The target is the DUF5333 domain-containing protein from Methyloceanibacter.

Target sequence: MRLEARHFGLWGLLVAGAGLMGTQADAAISLAVALKNYYAEYEIVQQCARRSQLTVEDVETAGTAMAAIEKYYFGRDDGLNKAHLKNQAIADKNYSFKILERSGESGFRPYCQMSLNELLRKATEVGTPASTQ

Starting minibinder sequence: DDDEDEEEEKKNHLYLIAKIVLRLMSAVLNNPDISPKKRRKIKKLAGKILKKYKKVLKNDDDDDDEIEELAELMDEAIEEFEN

Predicted complex (target, then binder):
Amino acid sequence: MRLEARHFGLWGLLVAGAGLMGTQADAAISLAVALKNYYAEYEIVQQCARRSQLTVEDVETAGTAMAAIEKYYFGRDDGLNKAHLKNQAIADKNYSFKILERSGESGFRPYCQMSLNELLRKATEVGTPASTQ
Amino acid sequence: DDDEDEEEEKKNHLYLIAKIVLRLMSAVLNNPDISPKKRRKIKKLAGKILKKYKKVLKNDDDDDDEIEELAELMDEAIEEFEN
Repeated sequence: MRLEARHFGLWGLLVAGAGLMGTQADAAISLAVALKNYYAEYEIVQQCARRSQLTVEDVETAGTAMAAIEKYYFGRDDGLNKAHLKNQAIADKNYSFKILERSGESGFRPYCQMSLNELLRKATEVGTPASTQ
Repeated sequence: DDDEDEEEEKKNHLYLIAKIVLRLMSAVLNNPDISPKKRRKIKKLAGKILKKYKKVLKNDDDDDDEIEELAELMDEAIEEFEN
């Protein structure tokens, strides 16, 4: 089997995926929408575990990450409506799984892993002390 | 108001679909077991979707033709994932 994807291969799609996530999270959206999007990743991780695509340990790890992310966003705006954002996140997760189910079961695990990884990435970002530069 | 809420919902749905499509395309290209024909088709679709999505992100919501073309490409990609 020959890899023909070197020009638009793993690096191209990983960079595009990371750029998409960062652009949507940081550049053009409010704190409320950003936090809602992370709540949606957490909802996805939980649904993935119910479908045996992630483990209970993965859910626990995601929960710790989500708590750190929560603390960061409420520290910036303590008026954010947690219950409302969580409800929106559940709706987003339901919409996402409706579309994802059209792709077949082979797409679930990598999608699930990417949701977990995004929570971990953000939790590290907000939990890392600022550099002394 | 109703127009701003509808537009925000459209942007959110576009974001959700793009996230799914781009993540699944990345997974397919990392899986060596797919057929060469399917790999080439997904690679070509990914390039088109990425280019168009970057345009939609840079330009405002006013370009409905660009958004509709992007939605068609994403729907085509989703159908390629079905077996």

All structures and effects described here come from computational prediction, not measurement, and real binding may differ.

The first round makes the mutation Ser26Ile in the binder's first helix, where the serine only grazes the target's Met114. Predicted affinity is lower, and the starting design remains the baseline. The isoleucine settles against target Leu14 and Met114, but the binder shifts and its Asp75 loses a salt bridge to target Arg102. The local gain in nonpolar contact apparently does not repay the disturbance elsewhere.

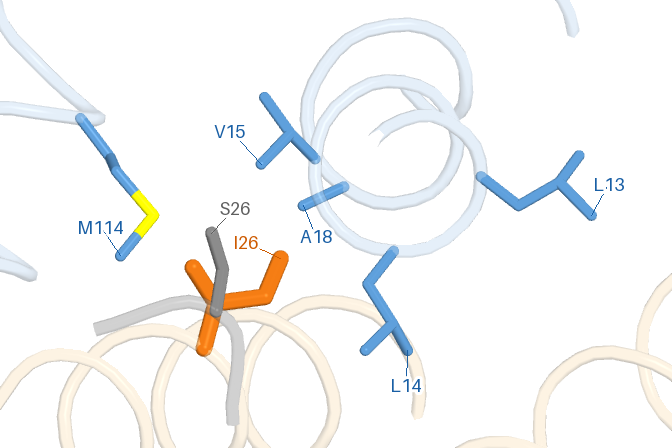
Ser26Ile near target Leu14 and Met114, with the old side chain in gray, the new one in orange and target residues in blue. The close-ups each come from a single predicted structure, whose polar contacts are dashed; some don't hold up in repeat predictions, and the text doesn't count them.

Ile17Val shortens a first-helix side chain that rests on target Tyr95. The mutation is predicted to diminish binding sharply. Valine still reaches Tyr95, yet the binder moves and its Asn12 loses a hydrogen bond to target Asp92. The missing methyl group may help set how the helix sits, though the contacts hardly account for so large an effect.

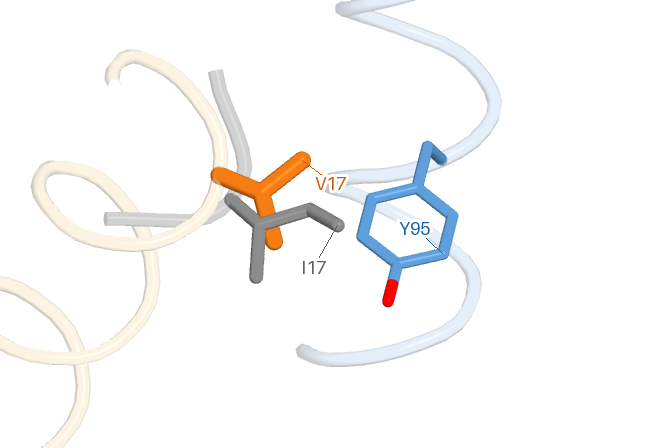
Ile17Val beside target Tyr95, with the old binder laid onto the new pose.

Ala27Gln, farther along the same helix, replaces a methyl group lying against target Pro110. Predicted affinity is much lower, and no reliable binding arrangement emerges. Alanine lets a helix approach a surface closely, and there is probably no room here for a long, polar side chain.

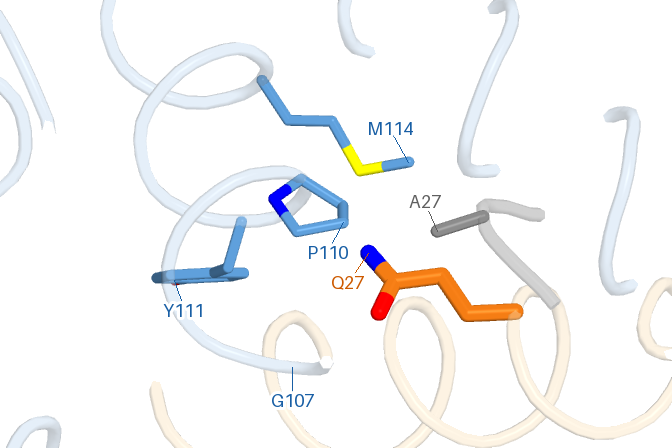
Ala27Gln with target Gly107, Pro110, Tyr111 and Met114.

In the second helix, Leu57Gln changes a residue that merely brushes target Thr23 and Gln24. This is predicted to diminish binding greatly, and the binder's placement becomes uncertain. Such faint contacts do not explain the loss. The leucine may instead support the binder's own hydrophobic core, a role for which glutamine is poorly suited.

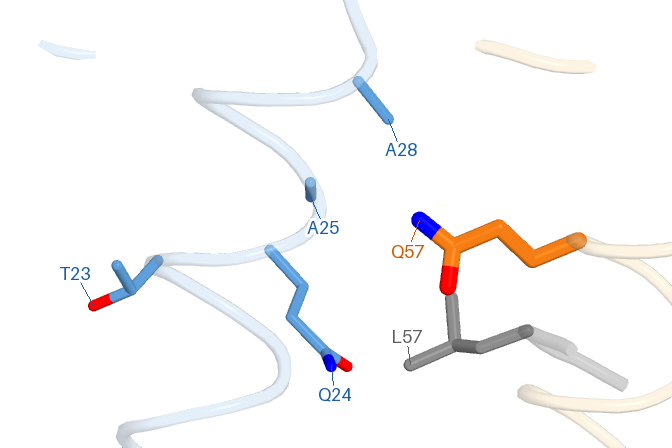
Leu57Gln near target Thr23, Gln24, Ala25 and Ala28.

The next round pairs Ala71Glu with Ile78Leu, both in the third helix. The alanine has no lasting contact with the target, while the isoleucine lies against target Ile99 and Arg102. Predicted affinity is higher, and the double mutant becomes the baseline. The pose shifts, Leu78 keeps the same partners, and Glu71 finds no regular partner in this model. Leucine favors a helix more than isoleucine does and may fit the surface better, but the gain cannot be assigned to either mutation alone.

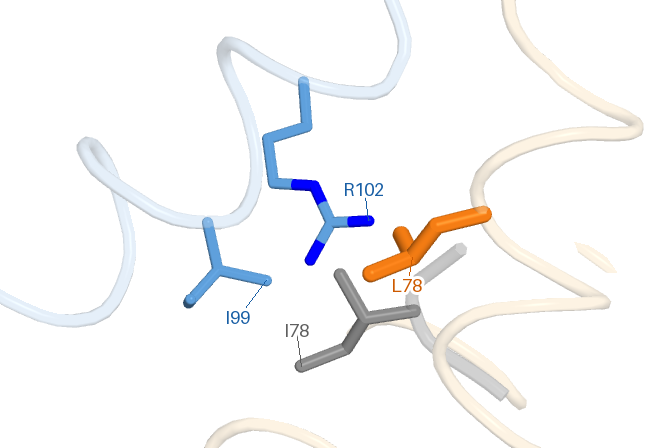
Ile78Leu against target Ile99 and Arg102.

Leu16Phe places an aromatic ring in the first helix, where leucine nestles against target Asp92 and Tyr95. The result is a much lower predicted affinity. The complex no longer takes up a dependable pose, which suggests that the broad, rigid ring does not fit the space that leucine fills.

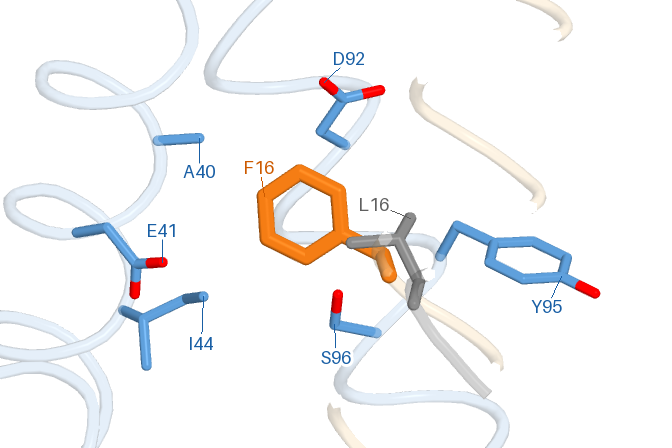
Leu16Phe among target Ala40, Glu41, Ile44, Asp92, Tyr95 and Ser96.

Asp75Val exchanges a charge for a small hydrophobic group in the third helix, at the residue that forms a salt bridge with target Arg102. It is predicted to boost binding and is carried forward. Valine now leans on Arg102, whose long side chain offers nonpolar surface as well as charge. The binder resettles, so that its Leu24 and Ala27 meet target Phe108 and its Glu71 hydrogen-bonds to target Tyr95, although its Ile17 leaves that ring. An exposed salt bridge competes with water, and this one may be worth less than the new arrangement.

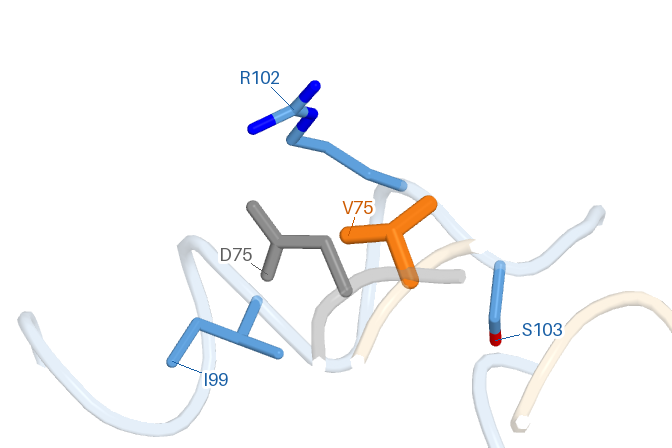
Asp75Val near target Ile99, Arg102 and Ser103, with the old binder superimposed on the new pose.

Ser26Asp and Leu78Ile come together. On this baseline the serine skims target Trp11 and Met114, and the leucine is surrounded by target Ile99, Leu100, Ser103 and Phe108. Predicted affinity is far lower. In the shifted complex, Asp26 lies by target Gly9 and Leu10, Ile78 loses Ile99 and Phe108, and binder Asn12 gives up its hydrogen bonds to target Lys36 and Asp92. A charge in nonpolar surroundings, a poorer fit at position 78, or both could be responsible.

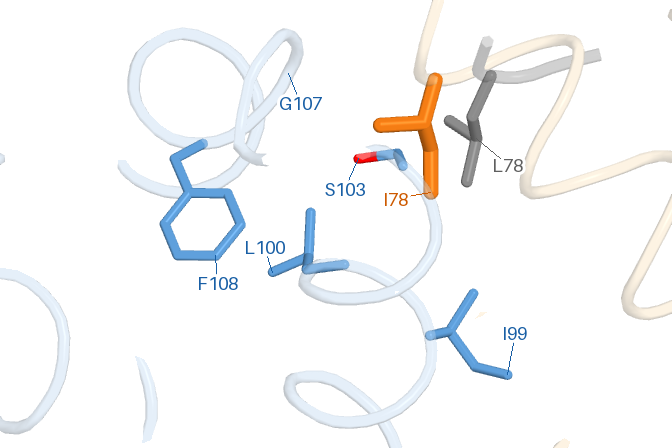
Leu78Ile with target Ile99, Leu100, Ser103, Gly107 and Phe108.

Tyr53Leu alters a second-helix residue that has no consistent target contact in the current baseline. The substitution is predicted to diminish binding. Leucine picks up target Met21, but the binder shifts, Asn12 again loses its hydrogen bonds, and binder Tyr15 parts from target Asn37. The tyrosine may help position the helices even without a firm partner of its own.

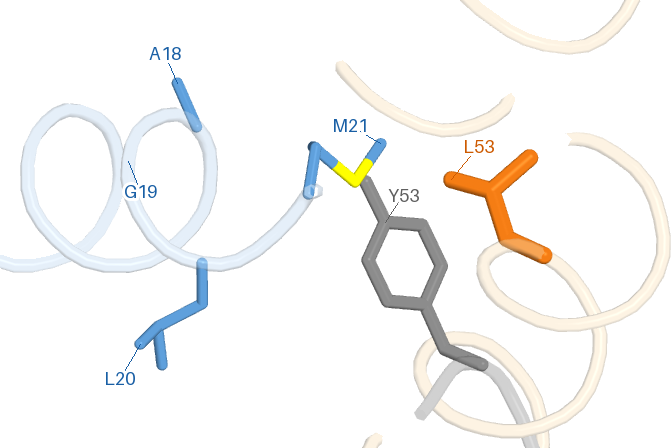
Tyr53Leu beside target Ala18, Gly19, Leu20 and Met21.

Leu22Tyr and Leu29Met both fall in the first helix, where Leu22 contacts target Leu14 and Leu29 lightly touches target Trp11. For the pair, predicted affinity is lower. The tyrosine meets target Phe8 and Val15, and the methionine just reaches target His7. As the pose changes, binder Ile20 loses target Leu100, and binder Leu24 and Ala27 lose target Phe108. That disrupted packing is a plausible cause, whichever mutation sets it off.

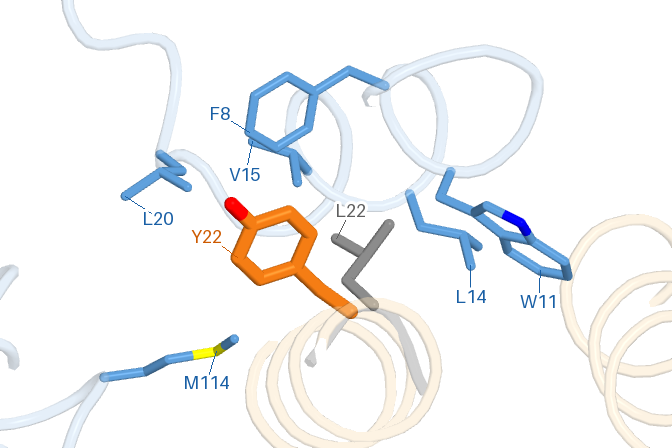
Leu22Tyr with target Phe8, Trp11, Leu14, Val15, Leu20 and Met114.

Glu71Asp keeps the charge but removes a methylene group from a third-helix residue that now hydrogen-bonds to target Tyr95 and lies along Tyr95 and Ile99. Predicted affinity is much lower. Aspartate makes no sustained target contact, and binder Leu24 and Ala27 slip off target Phe108. Reach seems to matter here, since a negative charge alone does not preserve the interaction.

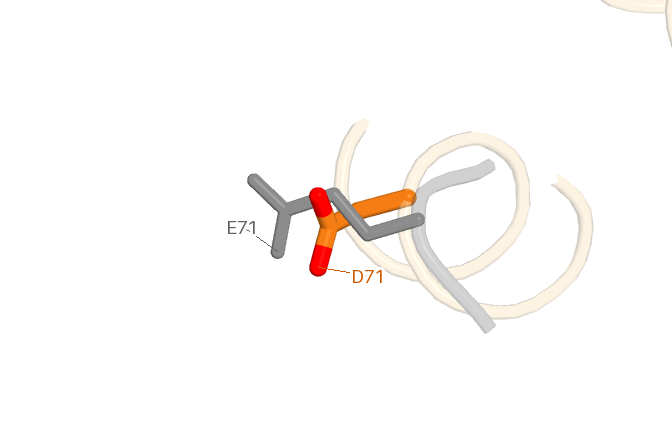
Glu71Asp with the old binder laid onto the new pose and no target residue near enough to draw.

Phe81Tyr adds a hydroxyl group to a third-helix ring that rests on target Phe108 and Pro110. This is predicted to boost binding, and it joins the baseline. The tyrosine keeps both partners, while new contacts appear far away: a backbone hydrogen bond links binder Lys11 with target Gln24, binder Ala18 meets target Met21, and binder Leu22 meets target Gly17. The hydroxyl has no evident partner, so the cause is unclear, though a more polar ring may suit the rim of the interface.

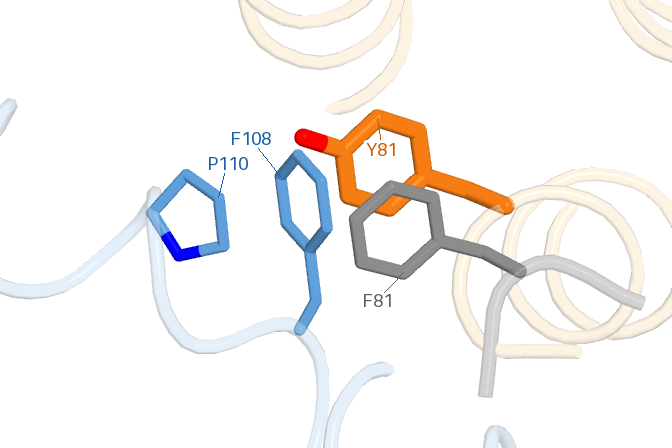
Phe81Tyr against target Phe108 and Pro110.

Lys43Gln removes the charge from a second-helix residue that hydrogen-bonds to the backbone of target Phe8 and lies against target Leu10. Predicted affinity is essentially unchanged, so the lysine stays. Glutamine contacts target Gly9 and Leu10, and binder Arg39 gains a hydrogen bond to target His7, while the Lys11 bond to target Gln24 disappears. These exchanges seem roughly to cancel.

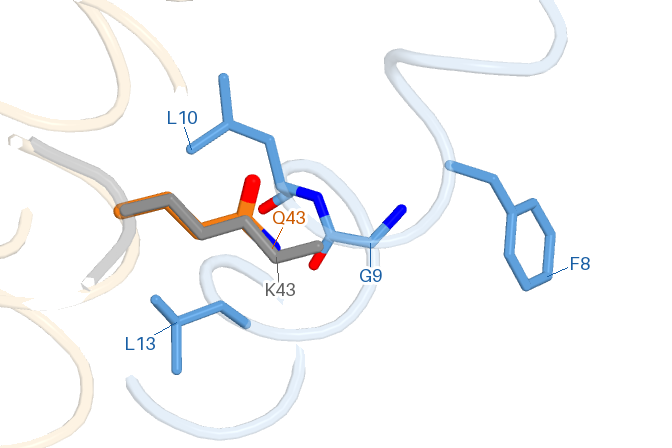
Lys43Gln near target Phe8, Gly9, Leu10 and Leu13.

With Leu16Pro, the leucine against target Asp92 and Tyr95 gives way to a residue whose side chain loops back onto the backbone. Predicted affinity is lower. Proline touches the same partners, but binder Lys11, Asn12 and Ala18 lose their links to target Gln24, Asp92 and Met21, respectively. Proline cannot donate a backbone hydrogen bond, so it probably distorts this stretch of helix.

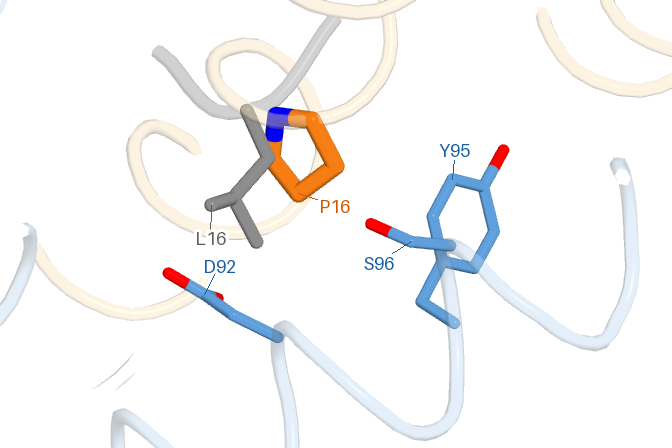
Leu16Pro beside target Asp92, Tyr95 and Ser96.

Leu78Tyr enlarges the third-helix side chain that sits among target Leu100, Ser103 and Phe108. The change is predicted to diminish binding. Tyrosine keeps those neighbors and adds target Ile99, but binder Leu22 loses target Met21 and binder Met25 loses target Leu14. Extra bulk on one side of the interface may loosen the other.

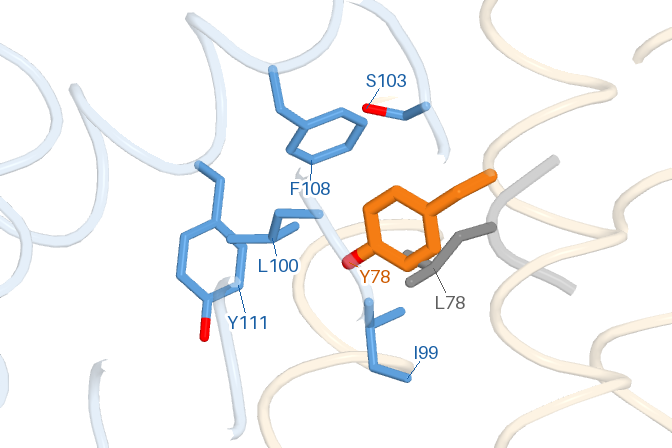
Leu78Tyr among target Ile99, Leu100, Ser103, Phe108 and Tyr111.

Leu16Phe returns, now on the baseline carrying Val75 and Tyr81, with the leucine still against target Asp92 and Tyr95. Once again predicted affinity is far lower. This time the ring is placed against target Ala40, Glu41 and Ile44, the binder shifts, and its Asn12 loses the bonds to target Lys36 and Asp92. The move to different neighbors supports the idea that phenylalanine is too bulky for leucine's site.

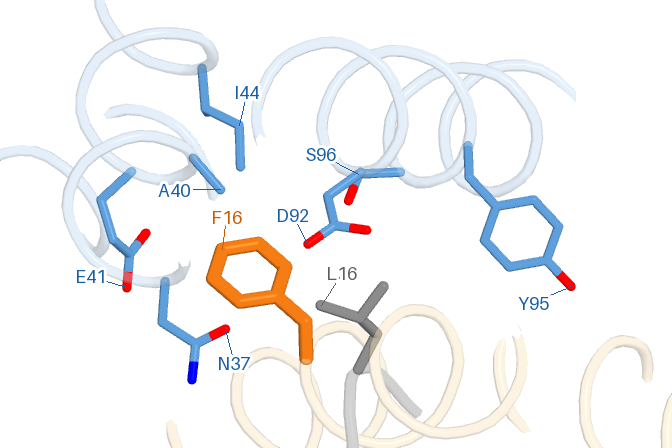
Leu16Phe with target Asn37, Ala40, Glu41, Ile44, Asp92, Tyr95 and Ser96.

Val75Tyr puts a large ring in place of the compact third-helix side chain resting on target Arg102. It is predicted to diminish binding. The tyrosine reaches both Arg102 and Ile99, but binder Val28 loses target Leu10, binder Leu50 loses target Gly17, and the Lys11 bond to target Gln24 goes too. As at position 78, a larger residue seems to gain local contact at the expense of the overall fit.

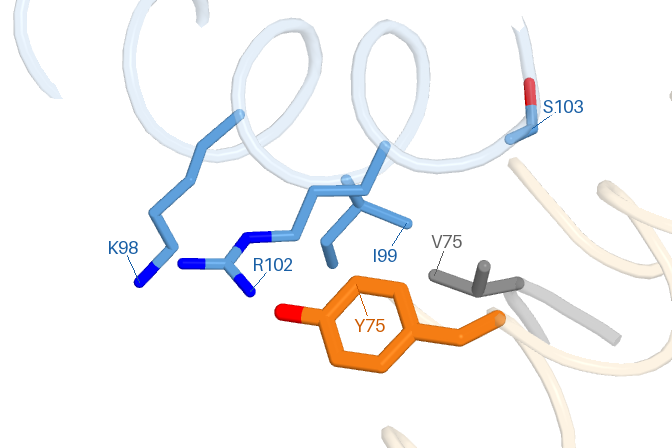
Val75Tyr near target Lys98, Ile99, Arg102 and Ser103.

His13Lys is combined with Leu16Pro in the first helix, where both original residues lie on target Tyr95 and the leucine also meets target Asp92. Together they give a lower predicted affinity. Lysine scarcely reaches Tyr95, proline retains the leucine's partners, and the shifted binder loses hydrogen bonds at Lys11 and Asn12. Proline is unfavorable by itself, so the lysine's share is uncertain.

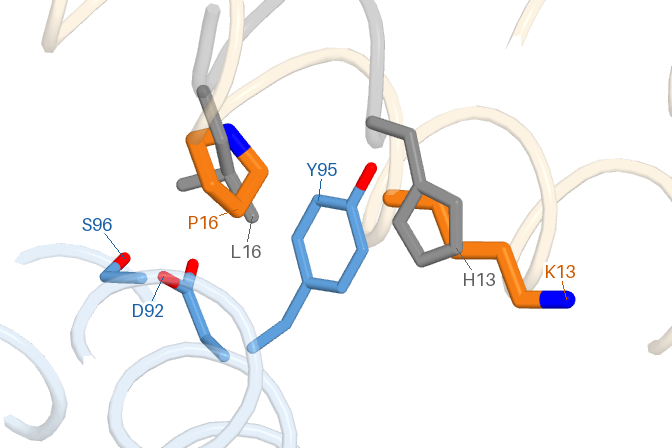
Leu16Pro and His13Lys beside target Asp92, Tyr95 and Ser96.

The best design overall carries Ala71Glu, Asp75Val, Ile78Leu and Phe81Tyr, all in the third helix. Its predicted affinity is far higher than that of the starting design, and its interface is modelled with confidence.

Final sequence: DDDEDEEEEKKNHLYLIAKIVLRLMSAVLNNPDISPKKRRKIKKLAGKILKKYKKVLKNDDDDDDEIEELEELMVEALEEYEN

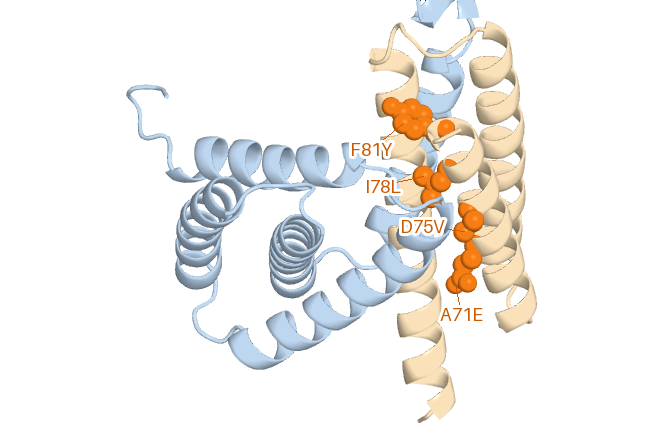
The whole final complex, with the target in pale blue, the binder in pale orange and the side chains that differ from the start as orange spheres.

Against this target, the predictions favor a closely fitted nonpolar surface bordered by polar contacts. In the binder's first helix, Leu16 lies against target Asp92 and Tyr95, Ile20 against target Ile99, Leu100 and Tyr111, Leu24 against target Phe108, and Ala27 against Phe108 and Pro110. Position 16 does best with leucine, position 27 appears to need a small residue, and isoleucine is preferred to valine at 17. Binder Asn12 hydrogen-bonds to target Lys36 and Asp92, and binder Lys19 and Arg23 form salt bridges with target Glu41, though these three residues are never varied. Binder Leu22, Met25, Val28, Leu29 and Leu50 cover the hydrophobic stretch from target Leu10 to Met21. In the second helix, Tyr53 and Leu57 are worth keeping, while position 43 accepts lysine or glutamine.

In the third helix, the predictions favor a glutamate at 71, long enough to reach target Tyr95 and Lys98, and a compact hydrophobic residue at 75 against target Arg102, whose charge binder Glu72 meets in the final model. Leucine is the best-supported choice at 78, and tyrosine at 81 over target Phe108 and Pro110. They disfavor aromatic rings at 16, 75 and 78, proline at 16, isoleucine at 26, glutamine at 27 or 57, and aspartate at 71. A side chain that touches more of the target is often predicted to bind less well when contacts elsewhere are lost along the way.